The target is molybdopterin oxidoreductase, with the sequence: MTVEKIVCVLCPMGCKIKYRVEDGKIVSVQGNRCPRGLSYLEDELKEPKRIVPTSVKVVNGELPLVSVKTNRPIPKRLIPKFMQLIKQVQAEAPVKVGDVILKNVLDTGVDVIATRTVKRVNSA

Starting nanobody, numbered sequentially along the chain: QLQLVESGGGLVQAGGSMRLSCAASRNIRNYEMGWHRQAPGKQRELVAKIRLSYPRYADSVKGRFTISRDNTKNTVYLQMNSLKVEDTAVYYCAADSLRRSDYYWGQGTQVTVSS

In silico complex, binder last:
């Protein structure tokens, strides 16, 4: 059974809330000091999130692009800004599957990782 | 190793302007560049950072300071306008790798704002 943590930011107290979810329901909550801490937790859990696959430009690669994805889901509301930002990223070849291409995207703690290998040109 | 050298600091009157520069020893395209400051007796705080073309600012400087970068010159700038006495600090350039855990600091440049 996994205990999860979140920090309530509705007031200066900054309560550290520990919780557990079973079958899509919150089954235990500790650390909130007022009813609003529980409501805050419920709202945070409702936020839709998606793993986002895309492509990144490769410099000096045998291919001009490498496929990538976020290594964890990010909030759907951030996807438009993520897509604007990722267009500016360039990866220097070689790129290997699993390589981090962009860390901590939009301060989410989520990384963008390569999903294929692209070799460097002129590797003779 | 990425080396960072700040310049452009000095003495300025309140309400004045100053531009800081940070010269990097290598290409900065793959780095989030930033400026931090540390006033005497205080902890170092973020002032501004720029990831690719996206700048972010501390609330205390928003609207007054502008961070920019020129990747062809491996240089990052901080334009500081409407300076206040509380902006007095040592300003440090920082580079945070977009892909790796590399983090680099410059040695700092003093900015002193007199009333």
């Amino acid at each position: 059974m996994t205990v999860e943590k979140i920090v309530c930011v509705l007031c200066p107290m900054g309560c550290k809330i520990k919780y557990r979810v079973e079958d899509g329901k919150i089954v235990s909550v500790q650390g909130n000091r007022c009813p609003r801490g529980l409501s805050y937790l419920e709202d945070e859990l409702k936020e839709p999130k998606r793993i986002v696959p895309t492509s990144v430009k490769v410099v000096n690669g045998e291919l001009p692009l490498v496929s990538v994805k976020t290594n964890r889901p990010i909030p759907k509301r951030l996807i438009p800004k993520f897509m604007q930002l990722i267009k500016q990223v360039q990866a220097e070849a070689p790129v290997k599957v699993g390589d981090v291409i962009l860390k901590n995207v939009l301060d989410t703690g989520v990384d963008v990782i390569a999903t294929r290998t692209v070799k460097r040109v002129n590797s003779a | 190793q990425l080396q960072l050298v700040e310049s452009g600091g000095g003495l300025v009157q309140a309400g004045g302007s100053m531009r800081l520069s940070c010269a990097a020893s290598r290409n900065i395209r793959n780095y989030e560049m930033g400026w931090h400051r540390q006033a005497p007796g205080k902890q170092r705080e973020l002032v501004a950072k720029i990831r690719l073309s996206y700048p972010r600012y501390a609330d205390s400087v928003k609207g007054r300071f502008t961070i920019s970068r020129d990747n062809t010159k491996n240089t990052v700038y901080l334009q500081m306008n409407s300076l206040k006495v509380e902006d007095t600090a040592v300003y440090y350039c920082a580079a945070d790798s977009l892909r790796r855990s590399d983090y680099y600091w410059g040695q700092g440049t003093q900015v002193t704002v007199s009333s």

All structures and outcomes described here come from computed predictions of the interface, not from measurements of affinity.

The first mutant carries p.Arg51Trp in CDR2 and comes out behind the starting design in the prediction. Binder Arg51 donates a hydrogen bond to the backbone of target Lys103, whereas with tryptophan the nanobody cannot be placed reliably on the target. A rigid, bulky ring is probably a poor replacement for a long, flexible donor reaching toward the main chain. The starting design remains the parent, meaning the best design so far, on which the next substitution is made.

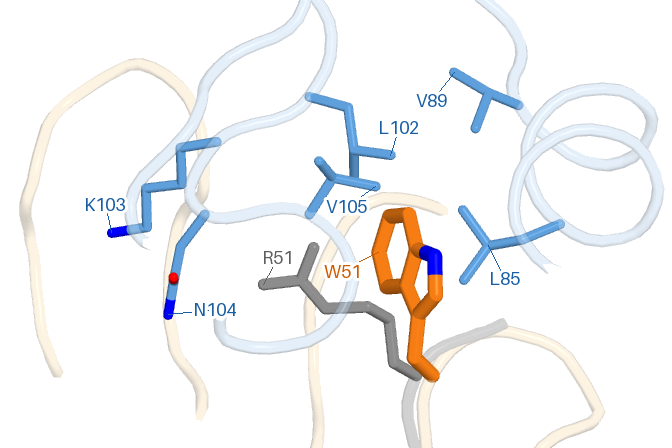
Close-up of p.Arg51Trp laid onto the parent's pose, with the old side chain in gray, the new one in orange and target residues, including Leu102, Lys103 and Asn104, in blue. Dashes in these pictures mark polar contacts in a single prediction; the text counts only contacts that most of the models share.

In CDR3, p.Arg100Tyr is predicted to boost binding. Binder residue 100 hydrogen-bonds to target Lys103 through its backbone, and this bond survives the change of side chain. The neighboring binder Arg99 gains a hydrogen bond to the backbone of target Glu92. Since the tyrosine ring makes no new contact itself, the benefit may be indirect, through the way the loop sits. This mutant becomes the parent.

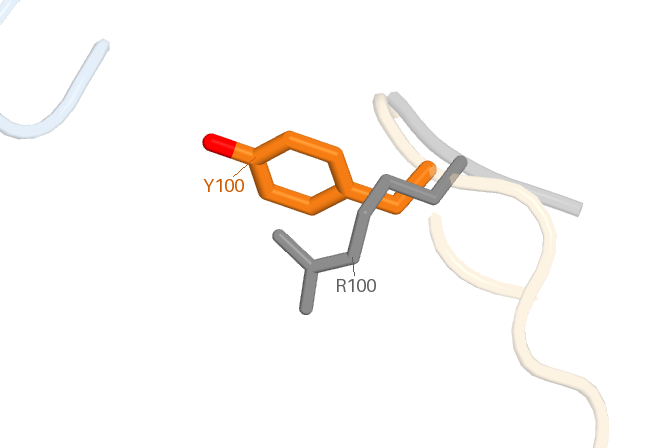
The p.Arg100Tyr site, with no target residue close enough to be drawn.

The CDR3 substitution p.Asp96Tyr is computed to be unfavorable. Binder Asp96 forms a salt bridge with target Lys103, while the uncharged tyrosine finds no stable partner. The backbone hydrogen bond from binder Ser97 to that lysine also disappears, as does the salt bridge between binder Lys49 and target Asp107. A new hydrogen bond from binder Asn30 to the backbone of target Gln90 apparently cannot compensate, and Asp96 is retained.

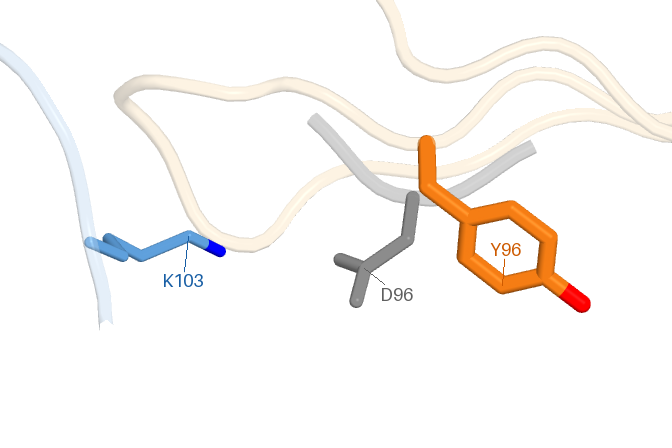
Binder p.Asp96Tyr shown with target Lys103.

With p.Leu98Ile, also in CDR3, the nanobody is expected to be a stronger binder. Leucine lies against target Leu102 and shares a main-chain hydrogen bond with target Lys103. Isoleucine preserves both interactions and also reaches target Val89, while binder Asn30 gains a hydrogen bond to the backbone of target Gln90. Moving the branch point closer to the backbone may fit this hydrophobic surface better without adding bulk. Ile98 is carried forward alongside Tyr100.

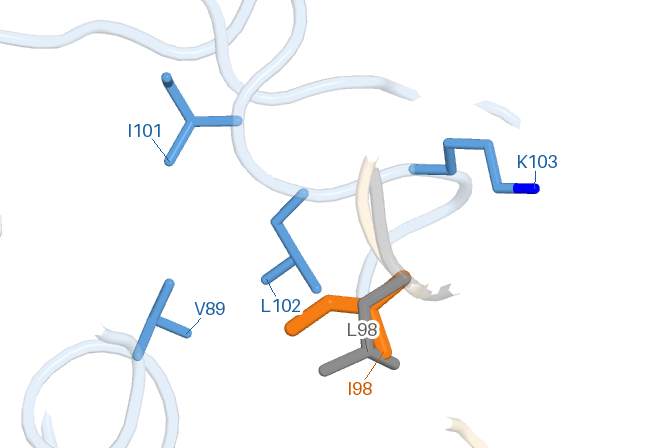
Binder p.Leu98Ile among target Val89, Ile101, Leu102 and Lys103.

The adjacent substitution p.Ser97Glu makes the design far less likely to bind, by the model. Serine and glutamate make the same backbone hydrogen bond to target Lys103, so the contacts do not explain the large drop. A longer, charged side chain might be difficult to accommodate within CDR3, but this is conjecture. The parent keeps Ser97.

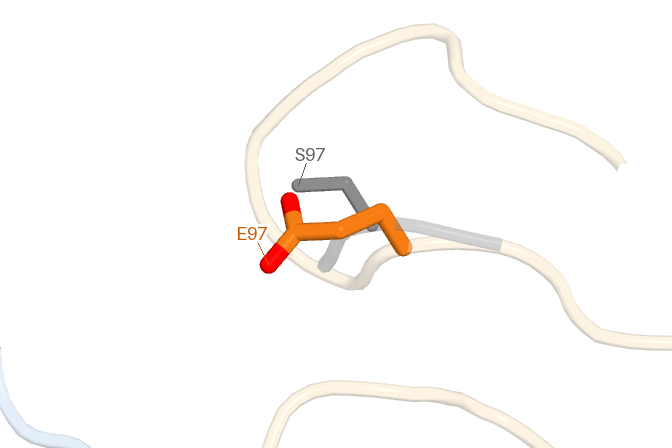
The p.Ser97Glu site, with no target residue near enough to appear.

Mutant p.Ile98Thr falls far behind the parent in the prediction. Isoleucine contacts target Val89 and Leu102 and pairs with the backbone of target Lys103, but the threonine mutant yields no dependable bound arrangement. Threonine branches at the same carbon, yet it is smaller and bears a hydroxyl group. Branching alone therefore seems insufficient without enough nonpolar surface, and Ile98 stays.

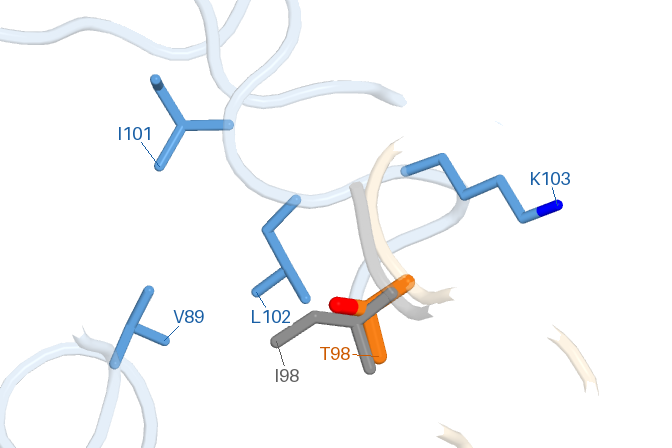
View of p.Ile98Thr with target Val89, Ile101, Leu102 and Lys103.

In CDR2, p.Tyr54Trp is computed to be favorable. The parent's tyrosine rests on target Leu85 and Leu106, and tryptophan covers both while extending to target Lys81 and Asp107. Its larger ring system plausibly buries more of the two leucines and their surroundings. The gain comes even though binder Asn30 loses its bond to target Gln90 and binder Ile98 loses contact with target Val89. The new parent carries Trp54, Ile98 and Tyr100.

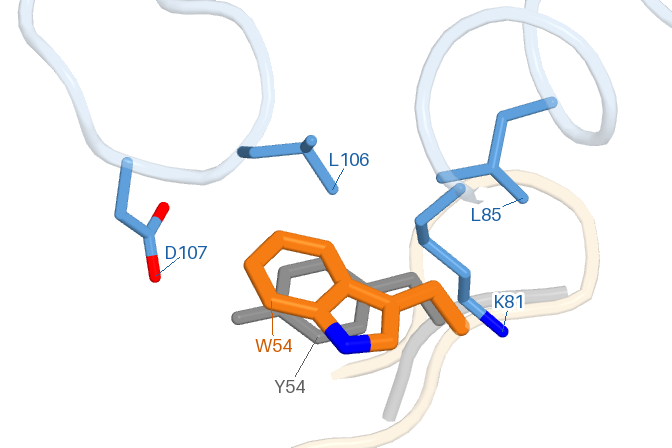
Binder p.Tyr54Trp beside target Lys81, Leu85, Leu106 and Asp107.

The substitution p.Tyr100Glu is predicted to diminish binding. The backbone hydrogen bond from this CDR3 position to target Lys103 persists, leaving no lost contact to account for the result. As with the earlier replacement of arginine, the side chain may act through loop conformation or local charge. Tyr100 is kept.

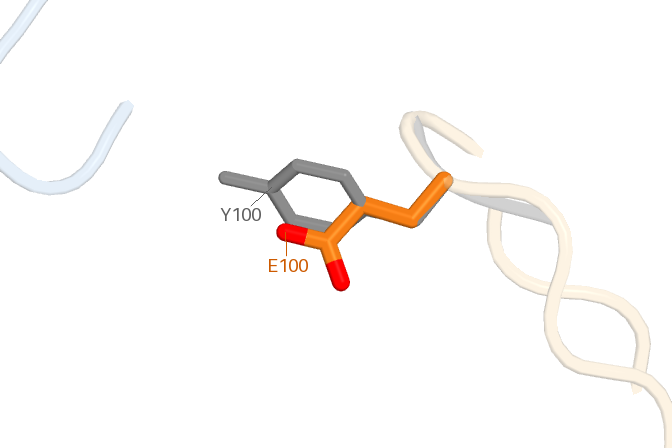
The p.Tyr100Glu site, with no target residue within drawing distance.

One residue further along CDR3, p.Ser101Pro leaves predicted binding about the same. Both serine and proline only graze target Lys103. Tolerance of proline, which restricts the backbone and lacks the serine hydroxyl, suggests that the interface asks little of this side chain. The substitution is not adopted.

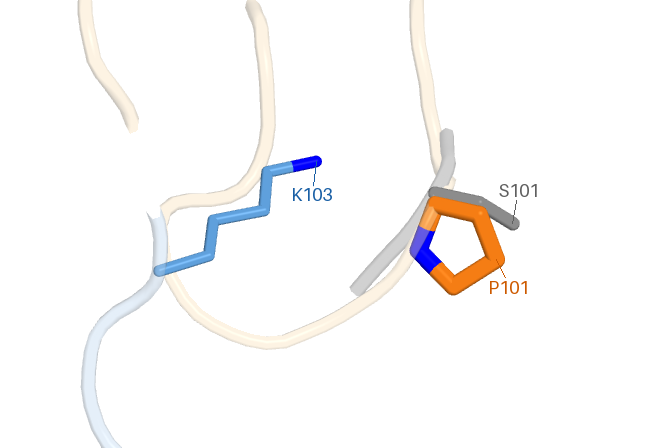
Binder p.Ser101Pro shown with target Lys103.

The CDR2 mutant p.Leu52Trp is expected to be a much weaker binder. Leucine sits against target Leu85, Gln88 and Val89, where a helix gives way to a loop. Tryptophan touches all three and adds target Leu102, but the adjacent binder Ser53 loses its backbone hydrogen bond to target Gln88. The large ring may wedge CDR2 out of position, in which case touching more residues does not mean fitting better. Leu52 remains.

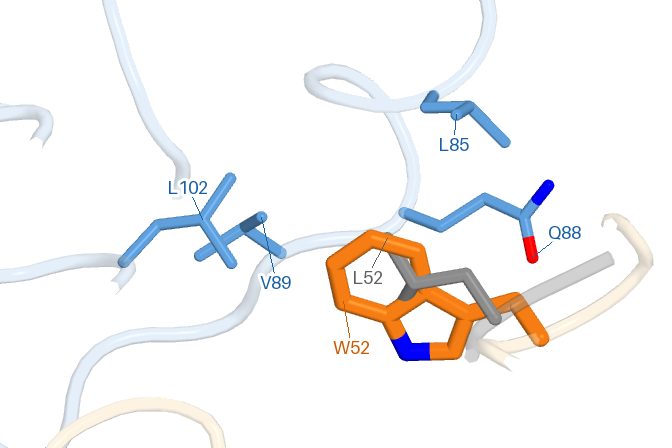
View of p.Leu52Trp with target Leu85, Gln88, Val89 and Leu102.

Introducing p.Trp54Met puts the design behind the parent in the prediction. Methionine retains contact with target Lys81, Leu85 and Leu106 but not with target Asp107, which also loses its salt bridge to binder Lys49. In exchange, binder Glu32 no longer lies near the like charge of that aspartate, and binder Asn30 and Ile98 regain their contacts with target Gln90 and Val89, respectively. These changes seem not to offset the loss of a broad, rigid ring, and the parent is unchanged.

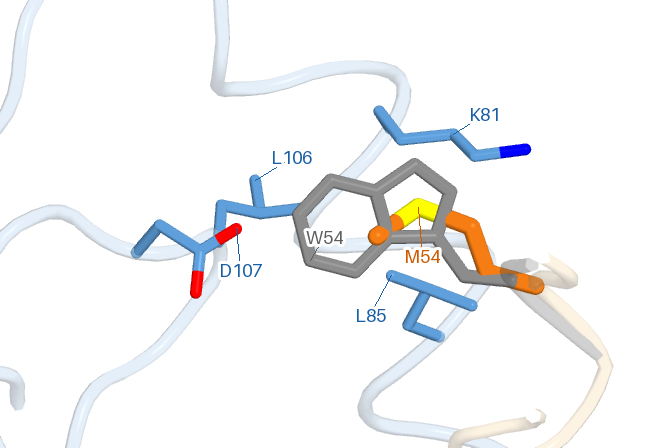
Binder p.Trp54Met beside target Lys81, Leu85, Leu106 and Asp107.

The substitution p.Leu52His is computed to be strongly unfavorable. Of the three target residues that leucine contacts, histidine keeps only Gln88, giving up the hydrophobic Leu85 and Val89. A flat, polar imidazole is probably a poor match for these aliphatic side chains. Leucine is retained.

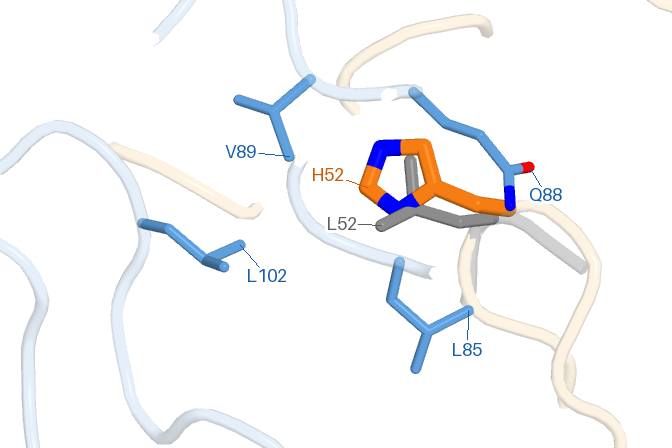
Close-up of p.Leu52His with target Leu85, Gln88, Val89 and Leu102.

Back in CDR3, p.Ile98Ala is predicted to diminish binding sharply. Alanine still touches target Leu102 and keeps the main-chain hydrogen bond with target Lys103. Elsewhere, binder Arg51 loses a bond that it makes in the parent to the backbone of target Asn104, and binder Asn30 gains one to the backbone of target Gln90. A single methyl group presumably buries much less hydrophobic surface than isoleucine, even when it has the same neighbors. The mutant is set aside.

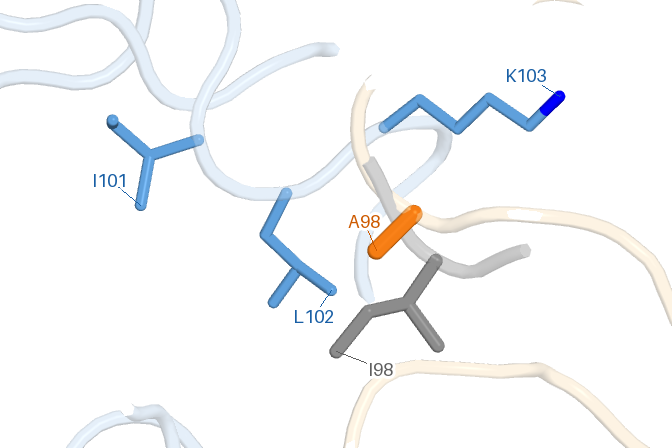
Binder p.Ile98Ala next to target Ile101, Leu102 and Lys103.

At the same position, p.Ile98Glu gives a nanobody that is much less likely to bind, by the model. Where isoleucine lies against target Leu102 and bonds to the backbone of target Lys103, the glutamate mutant has no trustworthy docked structure from which to read contacts. Burying a carboxylate against a nonpolar surface is generally costly, which would fit the preference suggested by threonine and alanine. Ile98 is again kept.

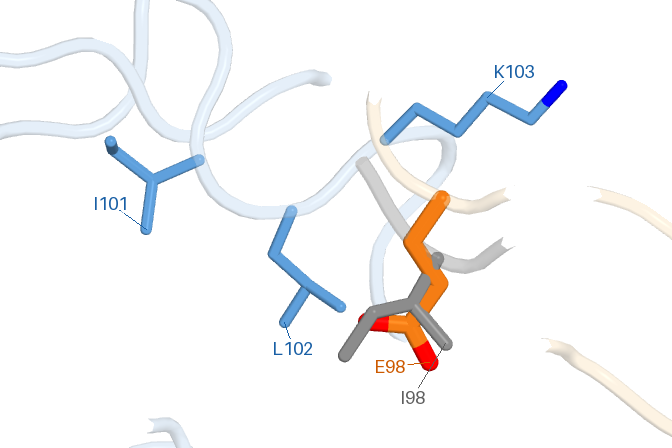
View of p.Ile98Glu with target Ile101, Leu102 and Lys103.

Mutant p.Leu52Gln comes out far behind in the prediction. Like histidine, glutamine maintains contact with target Gln88 while losing target Leu85 and Val89. Recovered contacts between binder Asn30 and target Gln90, and between binder Ile98 and target Val89, do not rescue it. Together with the tryptophan result, this suggests that position 52 needs both nonpolar character and moderate size, so the parent stands.

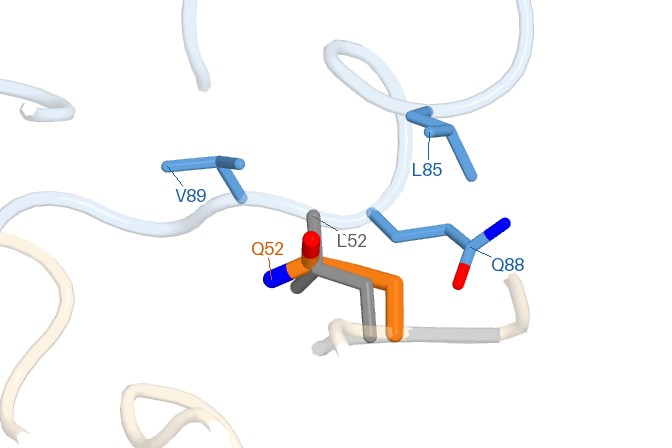
Binder p.Leu52Gln beside target Leu85, Gln88 and Val89.

With p.Trp54Phe, a weaker binder is expected. Phenylalanine keeps target Lys81 and Leu85 and picks up target Gln84, but no longer reaches target Leu106 or Asp107. Binder Leu52 also loses contact with target Val89, although the close approach of binder Glu32 to target Asp107 is relieved. Aromatic character alone appears insufficient, as only tryptophan, of the residues tried here, spans the target from Lys81 to Asp107. Trp54 stays in place.

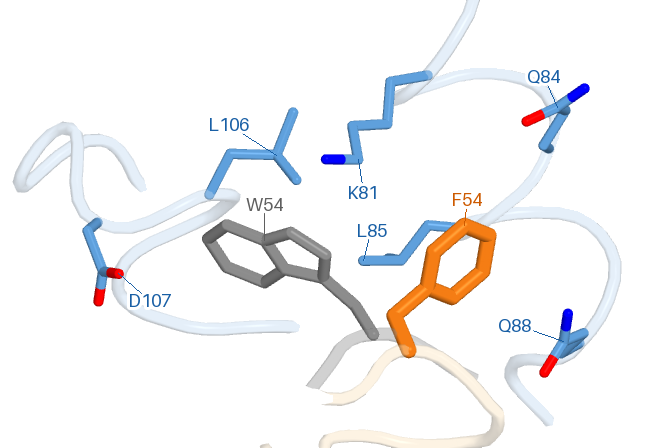
Close-up of p.Trp54Phe with target Lys81, Gln84, Leu85, Gln88, Leu106 and Asp107.

The CDR3 substitution p.Arg99Asn is computed to be roughly neutral. Arginine forms a salt bridge with target Asp99, hydrogen-bonds to the backbones of target Glu92 and Val100, and leans on target Ile101. Asparagine merely brushes target Val100, Ile101 and Lys103, so the contacts at this position do not explain the even result. Relief of the like-charge pairing between binder Glu32 and target Asp107 may help, or the arginine's polar bonds may be worth little more than the bonds to water that they replace. The parent retains Arg99.

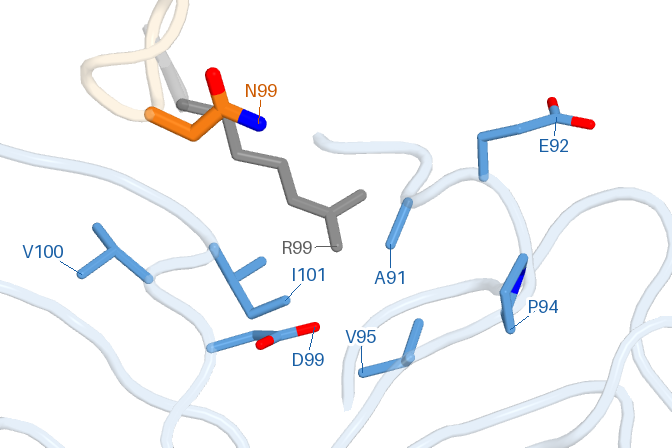
Binder p.Arg99Asn with target residues including Glu92, Asp99, Val100 and Ile101.

For p.Arg51His in CDR2, the prediction is a large loss of binding. The parent's arginine hydrogen-bonds to the backbones of target Lys103 and Asn104, whereas histidine makes neither bond and instead rests against target Leu102. Binder Arg99 also loses its bond to the backbone of target Glu92. As with tryptophan, a ring seems unable to reproduce the reach and multiple donor groups of arginine. Arg51 is preserved.

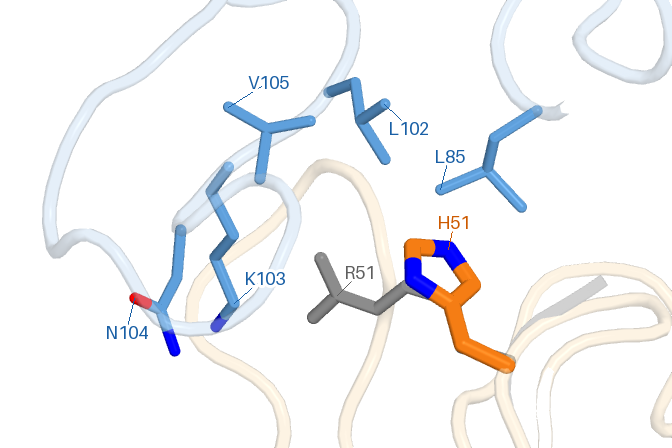
View of p.Arg51His with target Leu85, Leu102, Lys103, Asn104 and Val105.

Mutant p.Arg99Thr comes out about level with the parent in the prediction. Threonine keeps the contact with target Ile101 but none of the arginine's polar bonds. Binder Tyr100 trades its backbone bond to target Lys103 for contact with target Val100, and binder Asn30 and Ile98 again engage target Gln90 and Val89. Target Asp107 loses both its salt bridge with binder Lys49 and its proximity to binder Glu32. These gains and losses may roughly cancel, and the substitution is not carried forward.

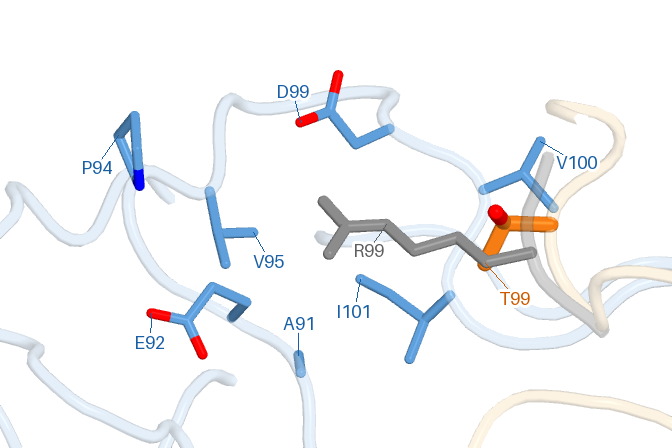
Close-up of p.Arg99Thr with target residues including Glu92, Asp99, Val100 and Ile101.

The best design overall combines p.Tyr54Trp, p.Leu98Ile and p.Arg100Tyr. It is predicted to bind far better than the starting nanobody, and its interface is modelled with confidence.

Final sequence: QLQLVESGGGLVQAGGSMRLSCAASRNIRNYEMGWHRQAPGKQRELVAKIRLSWPRYADSVKGRFTISRDNTKNTVYLQMNSLKVEDTAVYYCAADSIRYSDYYWGQGTQVTVSS

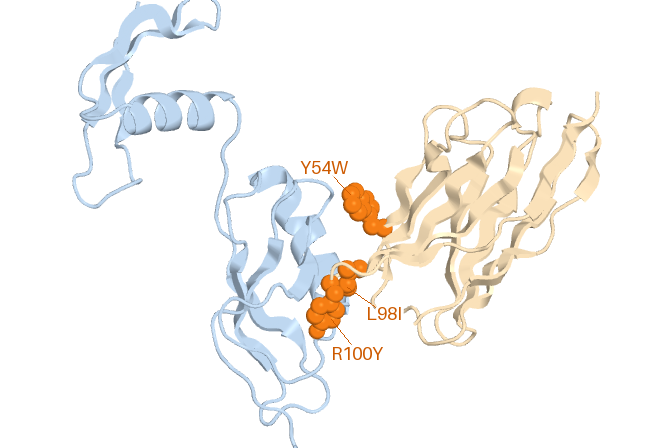
The whole final complex, with the target in pale blue, the binder in pale orange and the side chains that differ from the start as orange spheres.

Against this target, the predictions favor well-fitted hydrophobic side chains at three binder positions. Position 52 does best with leucine, set against target Leu85, Gln88 and Val89. Position 54 prefers the broad ring of tryptophan, spanning target Lys81, Leu85, Leu106 and Asp107. Position 98 prefers isoleucine against target Leu102, even over its isomer leucine.

The predictions also favor keeping the polar network around target Lys103. Binder Asp96 supplies the opposite charge, the backbones of binder residues 97, 98 and 100 supply hydrogen bonds, and the long side chain of binder Arg51 reaches the target main chain at Lys103 and Asn104. Binder Ser97 and Tyr100 are preferred to the alternatives tried, for reasons their own contacts do not reveal. The final model also has hydrogen bonds from binder Ser53 to target Gln88 and salt bridges from binder Lys49 and Arg56 to target Asp107, although no substitution tests these directly.

By the model, the binder changes to avoid are rings in place of Arg51, polar or oversized residues at 52, side chains smaller than tryptophan at 54, tyrosine in place of Asp96, glutamate at 97 or 100, and small, polar or charged residues at 98. Positions 99 and 101 accept the substitutions tried with little predicted effect, even though binder Arg99 appears extensively engaged with the target.